# A minibinder for Regulator of ribonuclease activity B

The starting design was a 93-residue minibinder that paired one of its strands with a strand of its target, Regulator of ribonuclease activity B from Pseudoalteromonas atlantica. All structures and changes in binding described here came from computation, not measurement.

Target sequence: MSTEEQAEWFEFNQETVEALIEDGSDSTKPHTIEYHFAGDDFDVLEKAAVDAFKAGFEVGDAEELMLDDGGTIFCFDAVVERLLDVDLINADTVKLLAIAQKQNVQFDGWGTYFIES

Starting binder sequence: RRLTLLEEARAMIDAIRERFGADDVSIRFVRRGRLHEVSLVDGRYSLYRRTRAAGPRVPRRDIVHVVLDRRSEGVYDATAYVDGRRVTFTLRV

Predicted complex (target, then binder):
Amino acid sequence: MSTEEQAEWFEFNQETVEALIEDGSDSTKPHTIEYHFAGDDFDVLEKAAVDAFKAGFEVGDAEELMLDDGGTIFCFDAVVERLLDVDLINADTVKLLAIAQKQNVQFDGWGTYFIES
Amino acid sequence: RRLTLLEEARAMIDAIRERFGADDVSIRFVRRGRLHEVSLVDGRYSLYRRTRAAGPRVPRRDIVHVVLDRRSEGVYDATAYVDGRRVTFTLRV
Repeated sequence: MSTEEQAEWFEFNQETVEALIEDGSDSTKPHTIEYHFAGDDFDVLEKAAVDAFKAGFEVGDAEELMLDDGGTIFCFDAVVERLLDVDLINADTVKLLAIAQKQNVQFDGWGTYFIES
Repeated sequence: RRLTLLEEARAMIDAIRERFGADDVSIRFVRRGRLHEVSLVDGRYSLYRRTRAAGPRVPRRDIVHVVLDRRSEGVYDATAYVDGRRVTFTLRV
């Protein structure tokens, strides 16, 4: 993974955390962070899911989804509980990008549910 | 002052809920050069930011999914995915 790609993801992560906090999510509480993976080969994506599980994430089964144009893609989520802290999310992202590169699948961003109060 | 992302999203989601008579809605749109997906499902808001414009990323449920392309301030070209159908319309908020 290139240093430039990693820096772009760190900027992406900081912007996402800032947006969540600006919109009122409570950064003092653990959030269920869902990292998205996608690929066009089910067996390859399942290997990435195994790697994510070994790296300490909860993982779901890979699912087939239909794209808007009628094509298909396989997806799974790697899930973890984290404070809404960019340093923690960046550390996760470094691990997950390495898995995506190793298995030739896509790391496709992330999200979470707002925690109000 | 400028609306937050969730304030803008709530306005769009409220309009879509009214139009379709739906409780659960997901919207996908570009804001400040980034692809966002904001959902209201079972009374909870979520924010996802993604790097590719893949198809809807919501479990198979009775959820109205809408892709929004901003035409002008408060006006969007909308594509809804409802009950396996694709419906286009103009959304004004």

On the binder's third strand, Tyr45, Leu47 and Arg49 made backbone hydrogen bonds with target Phe114, Thr112 and Trp110. The side chains of Leu47 and Arg49 met a target helix, while binder Tyr48 lay across the target's sheet. Several binder arginines formed salt bridges with the acidic target surface.

## The paired strand and its flanks

The first design changed binder leucine 5 to asparagine, tyrosine 45 to aspartate and tyrosine 48 to histidine. The predicted verdict was an impaired binder. His48 gained a hydrogen bond to target His36 but lost the tyrosine's bond to Glu34 and its packing against Trp110. Asp45 preserved the strand pairing but brought a negative charge near target Glu116, and Asn5 made no lasting contact. Either tyrosine substitution could have been costly.

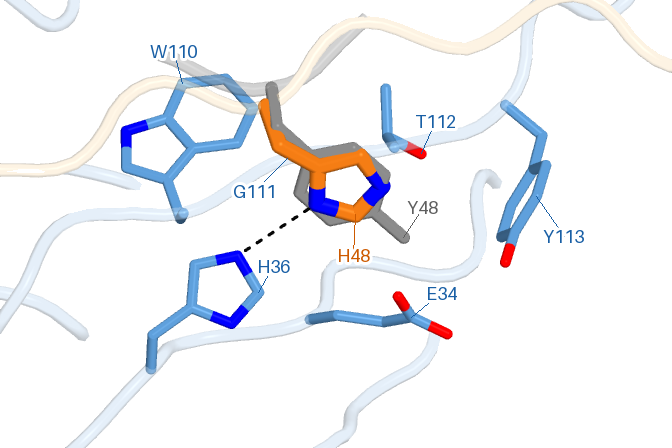
Tyrosine 48 to histidine near target Glu34, His36 and Trp110, with the old side chain gray, the new one orange and target residues blue. These views use one predicted model apiece and draw its polar contacts as dashes; the text counts only contacts that most of the models share.

Binder arginine 34 to tryptophan, arginine 44 to isoleucine and arginine 49 to tyrosine gave a worse binder in the prediction. Both new rings rested against target Phe12, but neither could replace the arginines' salt bridges to Glu15, and Ile44 lost touch with target Tyr113. The target helix seemed to reward charge as well as packing.

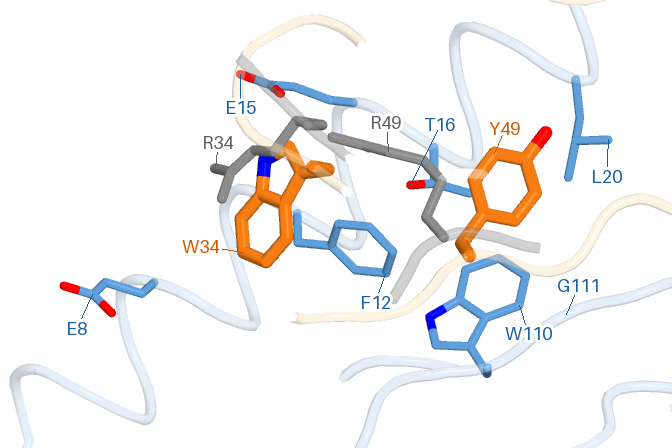
Arginine 49 to tyrosine and arginine 34 to tryptophan near target Phe12, Glu15 and Thr16.

In this binder, threonine 51 to arginine, arginine 52 to histidine and arginine 57 to glutamate did not appreciably alter predicted binding. Arg51 formed a salt bridge with target Glu8, while His52 gave up hydrogen bonds to target Gln106 and Asp108, and Glu57 lost the bridge to target Asp77. Gains and losses may have cancelled.

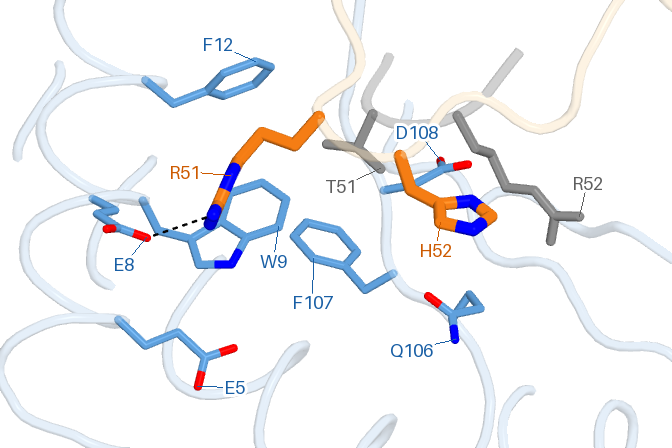
Threonine 51 to arginine and arginine 52 to histidine near target Glu8, Trp9, Gln106 and Asp108.

In a word, the prediction for binder arginine 10 to tyrosine, tyrosine 48 to threonine and glycine 55 to threonine was worse. Tyr10 reached target Asp23 and Phe114, and Thr55 made a backbone hydrogen bond with target Met66. The short Thr48, however, touched only target His36, leaving Glu34, Trp110 and Gly111. Losing the ring probably outweighed the additions.

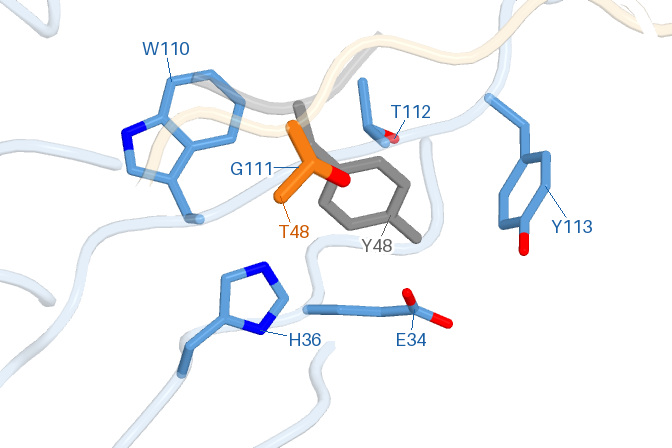
Tyrosine 48 to threonine near target Glu34, His36, Trp110 and Gly111.

The takeaway for binder arginine 34 to lysine, arginine 50 to histidine and arginine 57 to leucine was that predicted binding held steady. Lys34 preserved the contacts with target Phe12 and Glu15, as another long, positive side chain might. Salt bridges to target Asp108 and Asp77 disappeared, perhaps offset by His50 settling against target His36 and Leu57 against target Met66 and Asp68. The starting design remained the best design so far.

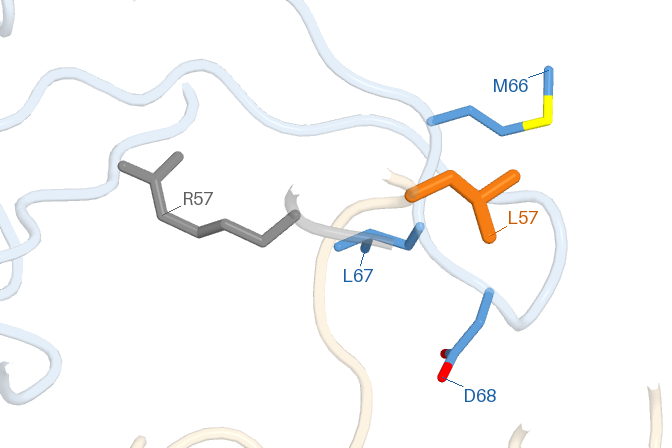
Arginine 57 to leucine near target Met66, Leu67 and Asp68, with the old binder laid onto the new pose.

With the best design so far as the baseline, binder arginine 32 to aspartate, arginine 44 to glutamate and isoleucine 63 to valine raised predicted affinity. Glu44 lay against target Tyr113 as the arginine had, and the other two positions stayed off the interface, so the contacts did not explain the gain. All three substitutions were carried forward.

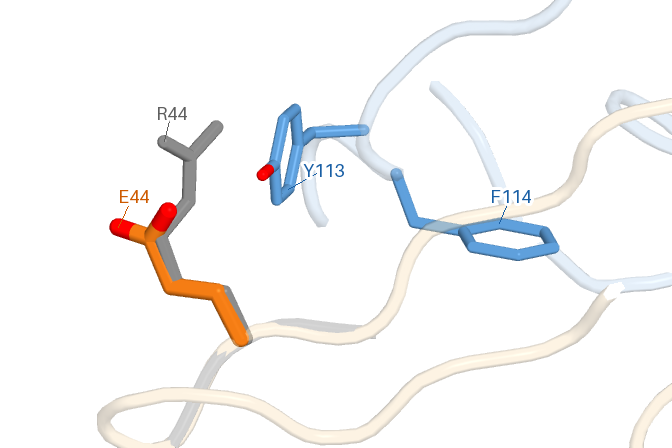
Arginine 44 to glutamate near target Tyr113 and Phe114.

The next design changed binder tyrosine 45 to phenylalanine, leucine 47 to phenylalanine and tyrosine 48 to serine. The computed verdict was impaired binding. Both phenylalanines retained the earlier contacts, and Phe47 also reached target Thr16. Ser48 offered only a hydrogen bond to target His36, which again suggested that a small polar residue could not replace the broad tyrosine ring.

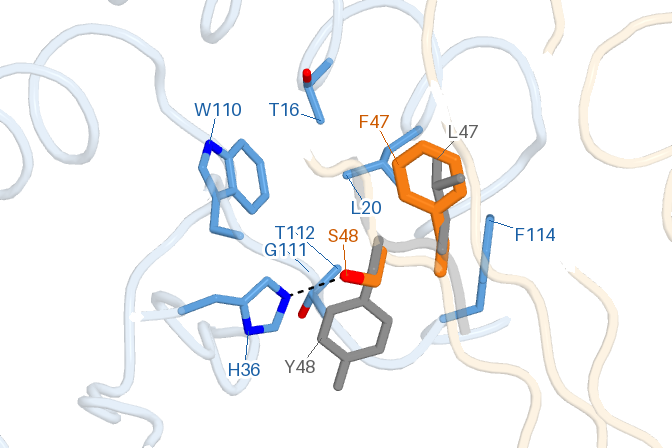
Leucine 47 to phenylalanine and tyrosine 48 to serine near target Thr16, Leu20, His36 and Trp110.

## The loop beside target Met66

Binder valine 41 to arginine, glycine 55 to alanine and proline 59 to valine gave essentially no change in predicted binding. Where the glycine had only grazed target Leu67, Ala55 nestled against Met66 and Leu67 and bonded to the Met66 backbone. Arg41 merely brushed target Tyr113, and Val59 had no stable partner. Binder Arg50 lost its salt bridge to target Asp108, possibly offsetting the loop's new contacts. The design was not kept.

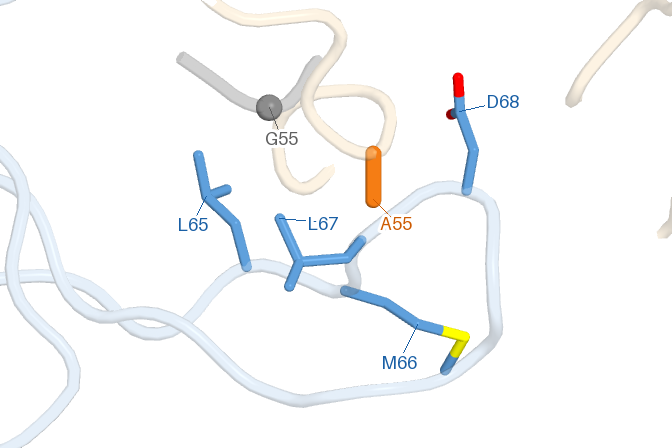
Glycine 55 to alanine near target Leu65, Met66, Leu67 and Asp68, with the old binder laid onto the new pose.

In the best design so far, glutamate 44 to arginine, glycine 55 to alanine and histidine 65 to valine boosted predicted binding. The Ala55 backbone hydrogen-bonded to target Met66 and Asp68, and binder Thr51 gained a backbone pairing with target Asp108. The restored Arg44 still met target Tyr113, while binder Val65 stayed off the interface. Alanine may have steadied the loop, but it had brought no net gain in the previous combination, so it could not take sole credit. All three substitutions were kept.

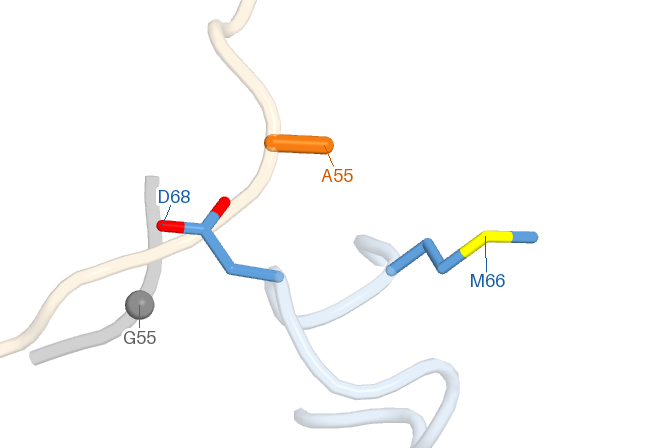
Glycine 55 to alanine near target Met66 and Asp68, with the old binder laid onto the new pose.

Summed up briefly, the prediction for binder threonine 4 to asparagine, tyrosine 48 to histidine and alanine 55 to valine was far worse. Asn4 lost the hydrogen bond to target Asp23, His48 let go of target Glu34 and Trp110, and Val55 lost the backbone bonds to target Met66 and Asp68. Disturbing separate regions at once may explain the size of the drop.

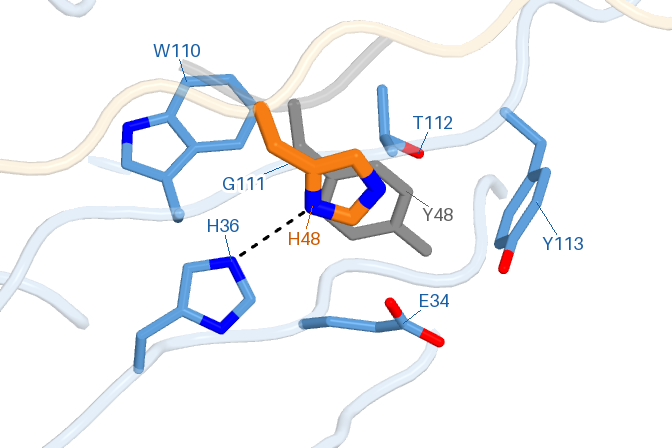
Tyrosine 48 to histidine near target Glu34, His36, Trp110 and Gly111.

## The face against the target helix

For binder histidine 36 to tryptophan, the takeaway was that predicted binding improved. The histidine had made no persistent contact, whereas the larger indole reached from the binder's second strand to target Thr16 and Ala19. Binder Leu47 also gained contact with Ala19, although binder Arg49 released Thr16. Covering these small helix residues with a broad, largely nonpolar ring probably supplied the benefit. The substitution, tested alone, was carried forward.

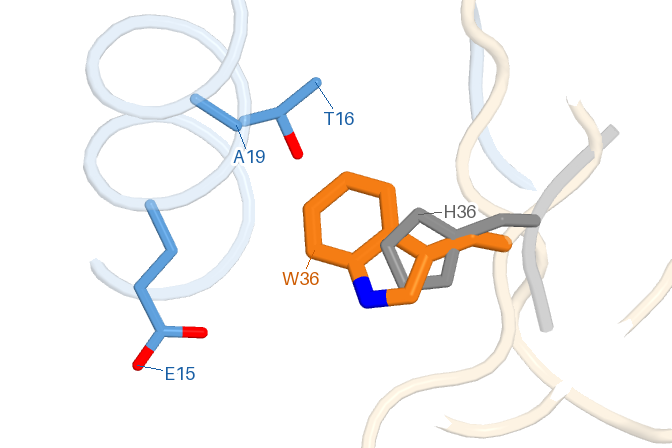
Histidine 36 to tryptophan near target Glu15, Thr16 and Ala19.

Against the best design so far, binder glutamate 7 to tyrosine, leucine 47 to valine and arginine 49 to leucine sharply lowered predicted affinity. The strand pairing survived, and Tyr7 added a backbone bond to target Asp23. However, the shorter Val47 no longer reached target Ala19 or Phe114, and Leu49 lost the salt bridge to target Glu15 and the hydrogen bond to the Phe12 backbone. Pairing alone appeared insufficient without suitable side chains.

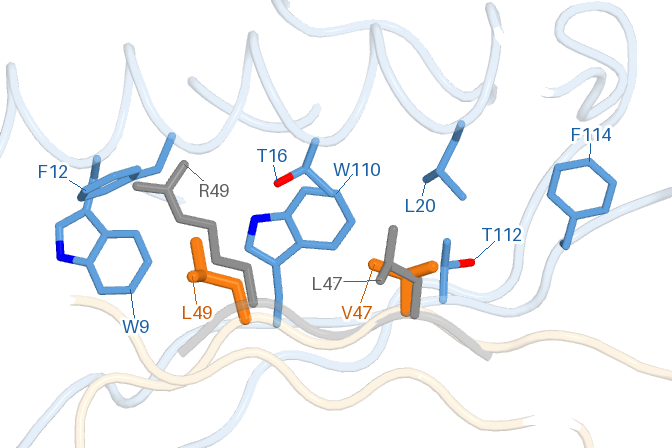
Arginine 49 to leucine and leucine 47 to valine near target Trp9, Phe12, Leu20 and Phe114.

Another design changed binder leucine 6 to histidine, arginine 49 to tryptophan and arginine 60 to threonine. The predicted verdict was a severely impaired binder. His6 retained the leucine's contacts, and position 60 remained off the interface. Trp49 spread over target Trp9, Phe12, Gly109 and Trp110 but lacked the arginine's polar links to Glu15 and the Phe12 backbone. Extra packing apparently could not compensate.

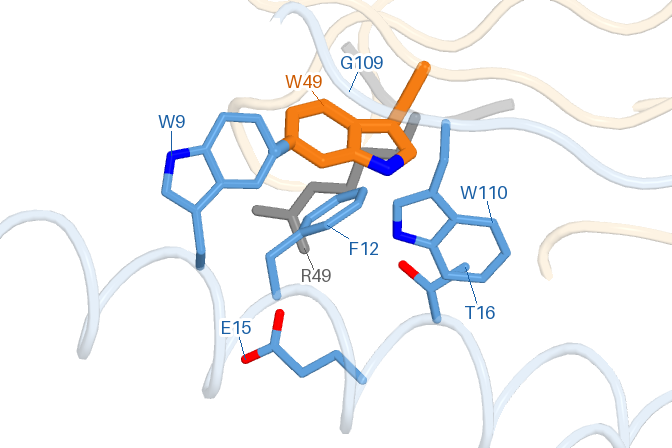
Arginine 49 to tryptophan near target Trp9, Phe12, Glu15 and Trp110.

Binder arginine 34 to threonine, tryptophan 36 to histidine and tyrosine 45 to phenylalanine gave a worse binder as modelled. Thr34 lost the salt bridge to target Glu15, and binder His36 fell short of target Thr16 and Ala19. Binder Tyr48 also parted from target Glu34. Phe45 maintained the contacts with target Phe114, making the other two substitutions the likelier causes.

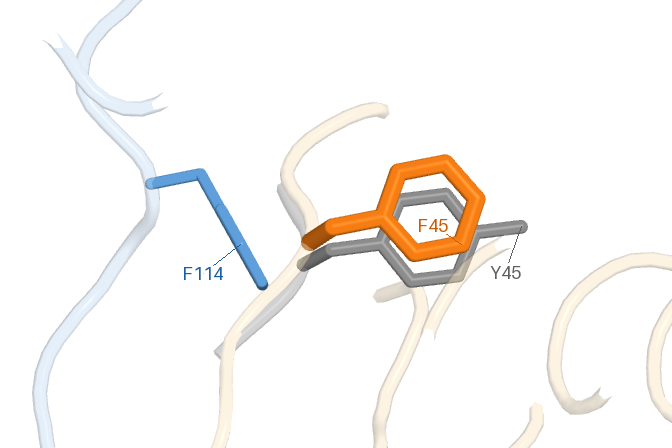
Tyrosine 45 to phenylalanine beside target Phe114.

## The whole interface

The best design overall was the one that introduced histidine 36 to tryptophan. It also carried arginine 32 to aspartate, glycine 55 to alanine, isoleucine 63 to valine and histidine 65 to valine, and was predicted to bind far better than the start.

Final binder sequence: RRLTLLEEARAMIDAIRERFGADDVSIRFVRDGRLWEVSLVDGRYSLYRRTRAAAPRVPRRDVVVVVLDRRSEGVYDATAYVDGRRVTFTLRV

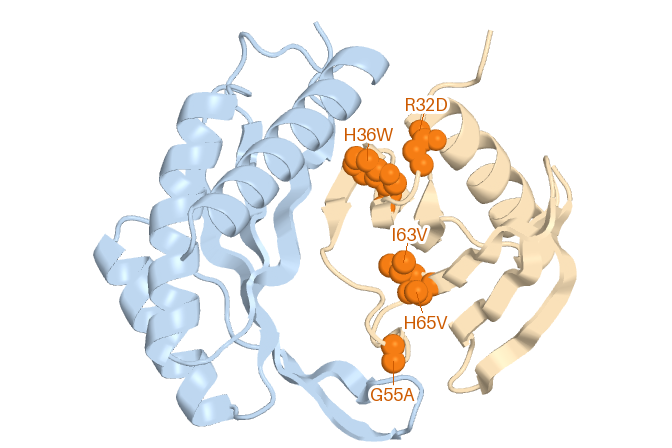
The final complex, with the target pale blue, the binder pale orange and side chains that differ from the start as orange spheres.

The predictions favored a binder strand paired with target Trp110, Thr112 and Phe114. On that strand, they favored a hydrophobic residue at 47 long enough to reach target Phe114, tyrosine at 48 to cover target Trp110 and bond to Glu34, and arginine at 49 to combine packing against target Phe12 with a salt bridge to Glu15. Around it, they favored binder Trp36 over target Thr16 and Ala19 and, less certainly, a positive residue at binder position 34 and alanine at 55.

The substitutions to avoid were smaller residues at binder position 48 and uncharged ones at 49. Every design containing either was predicted to bind worse, although each also carried other substitutions.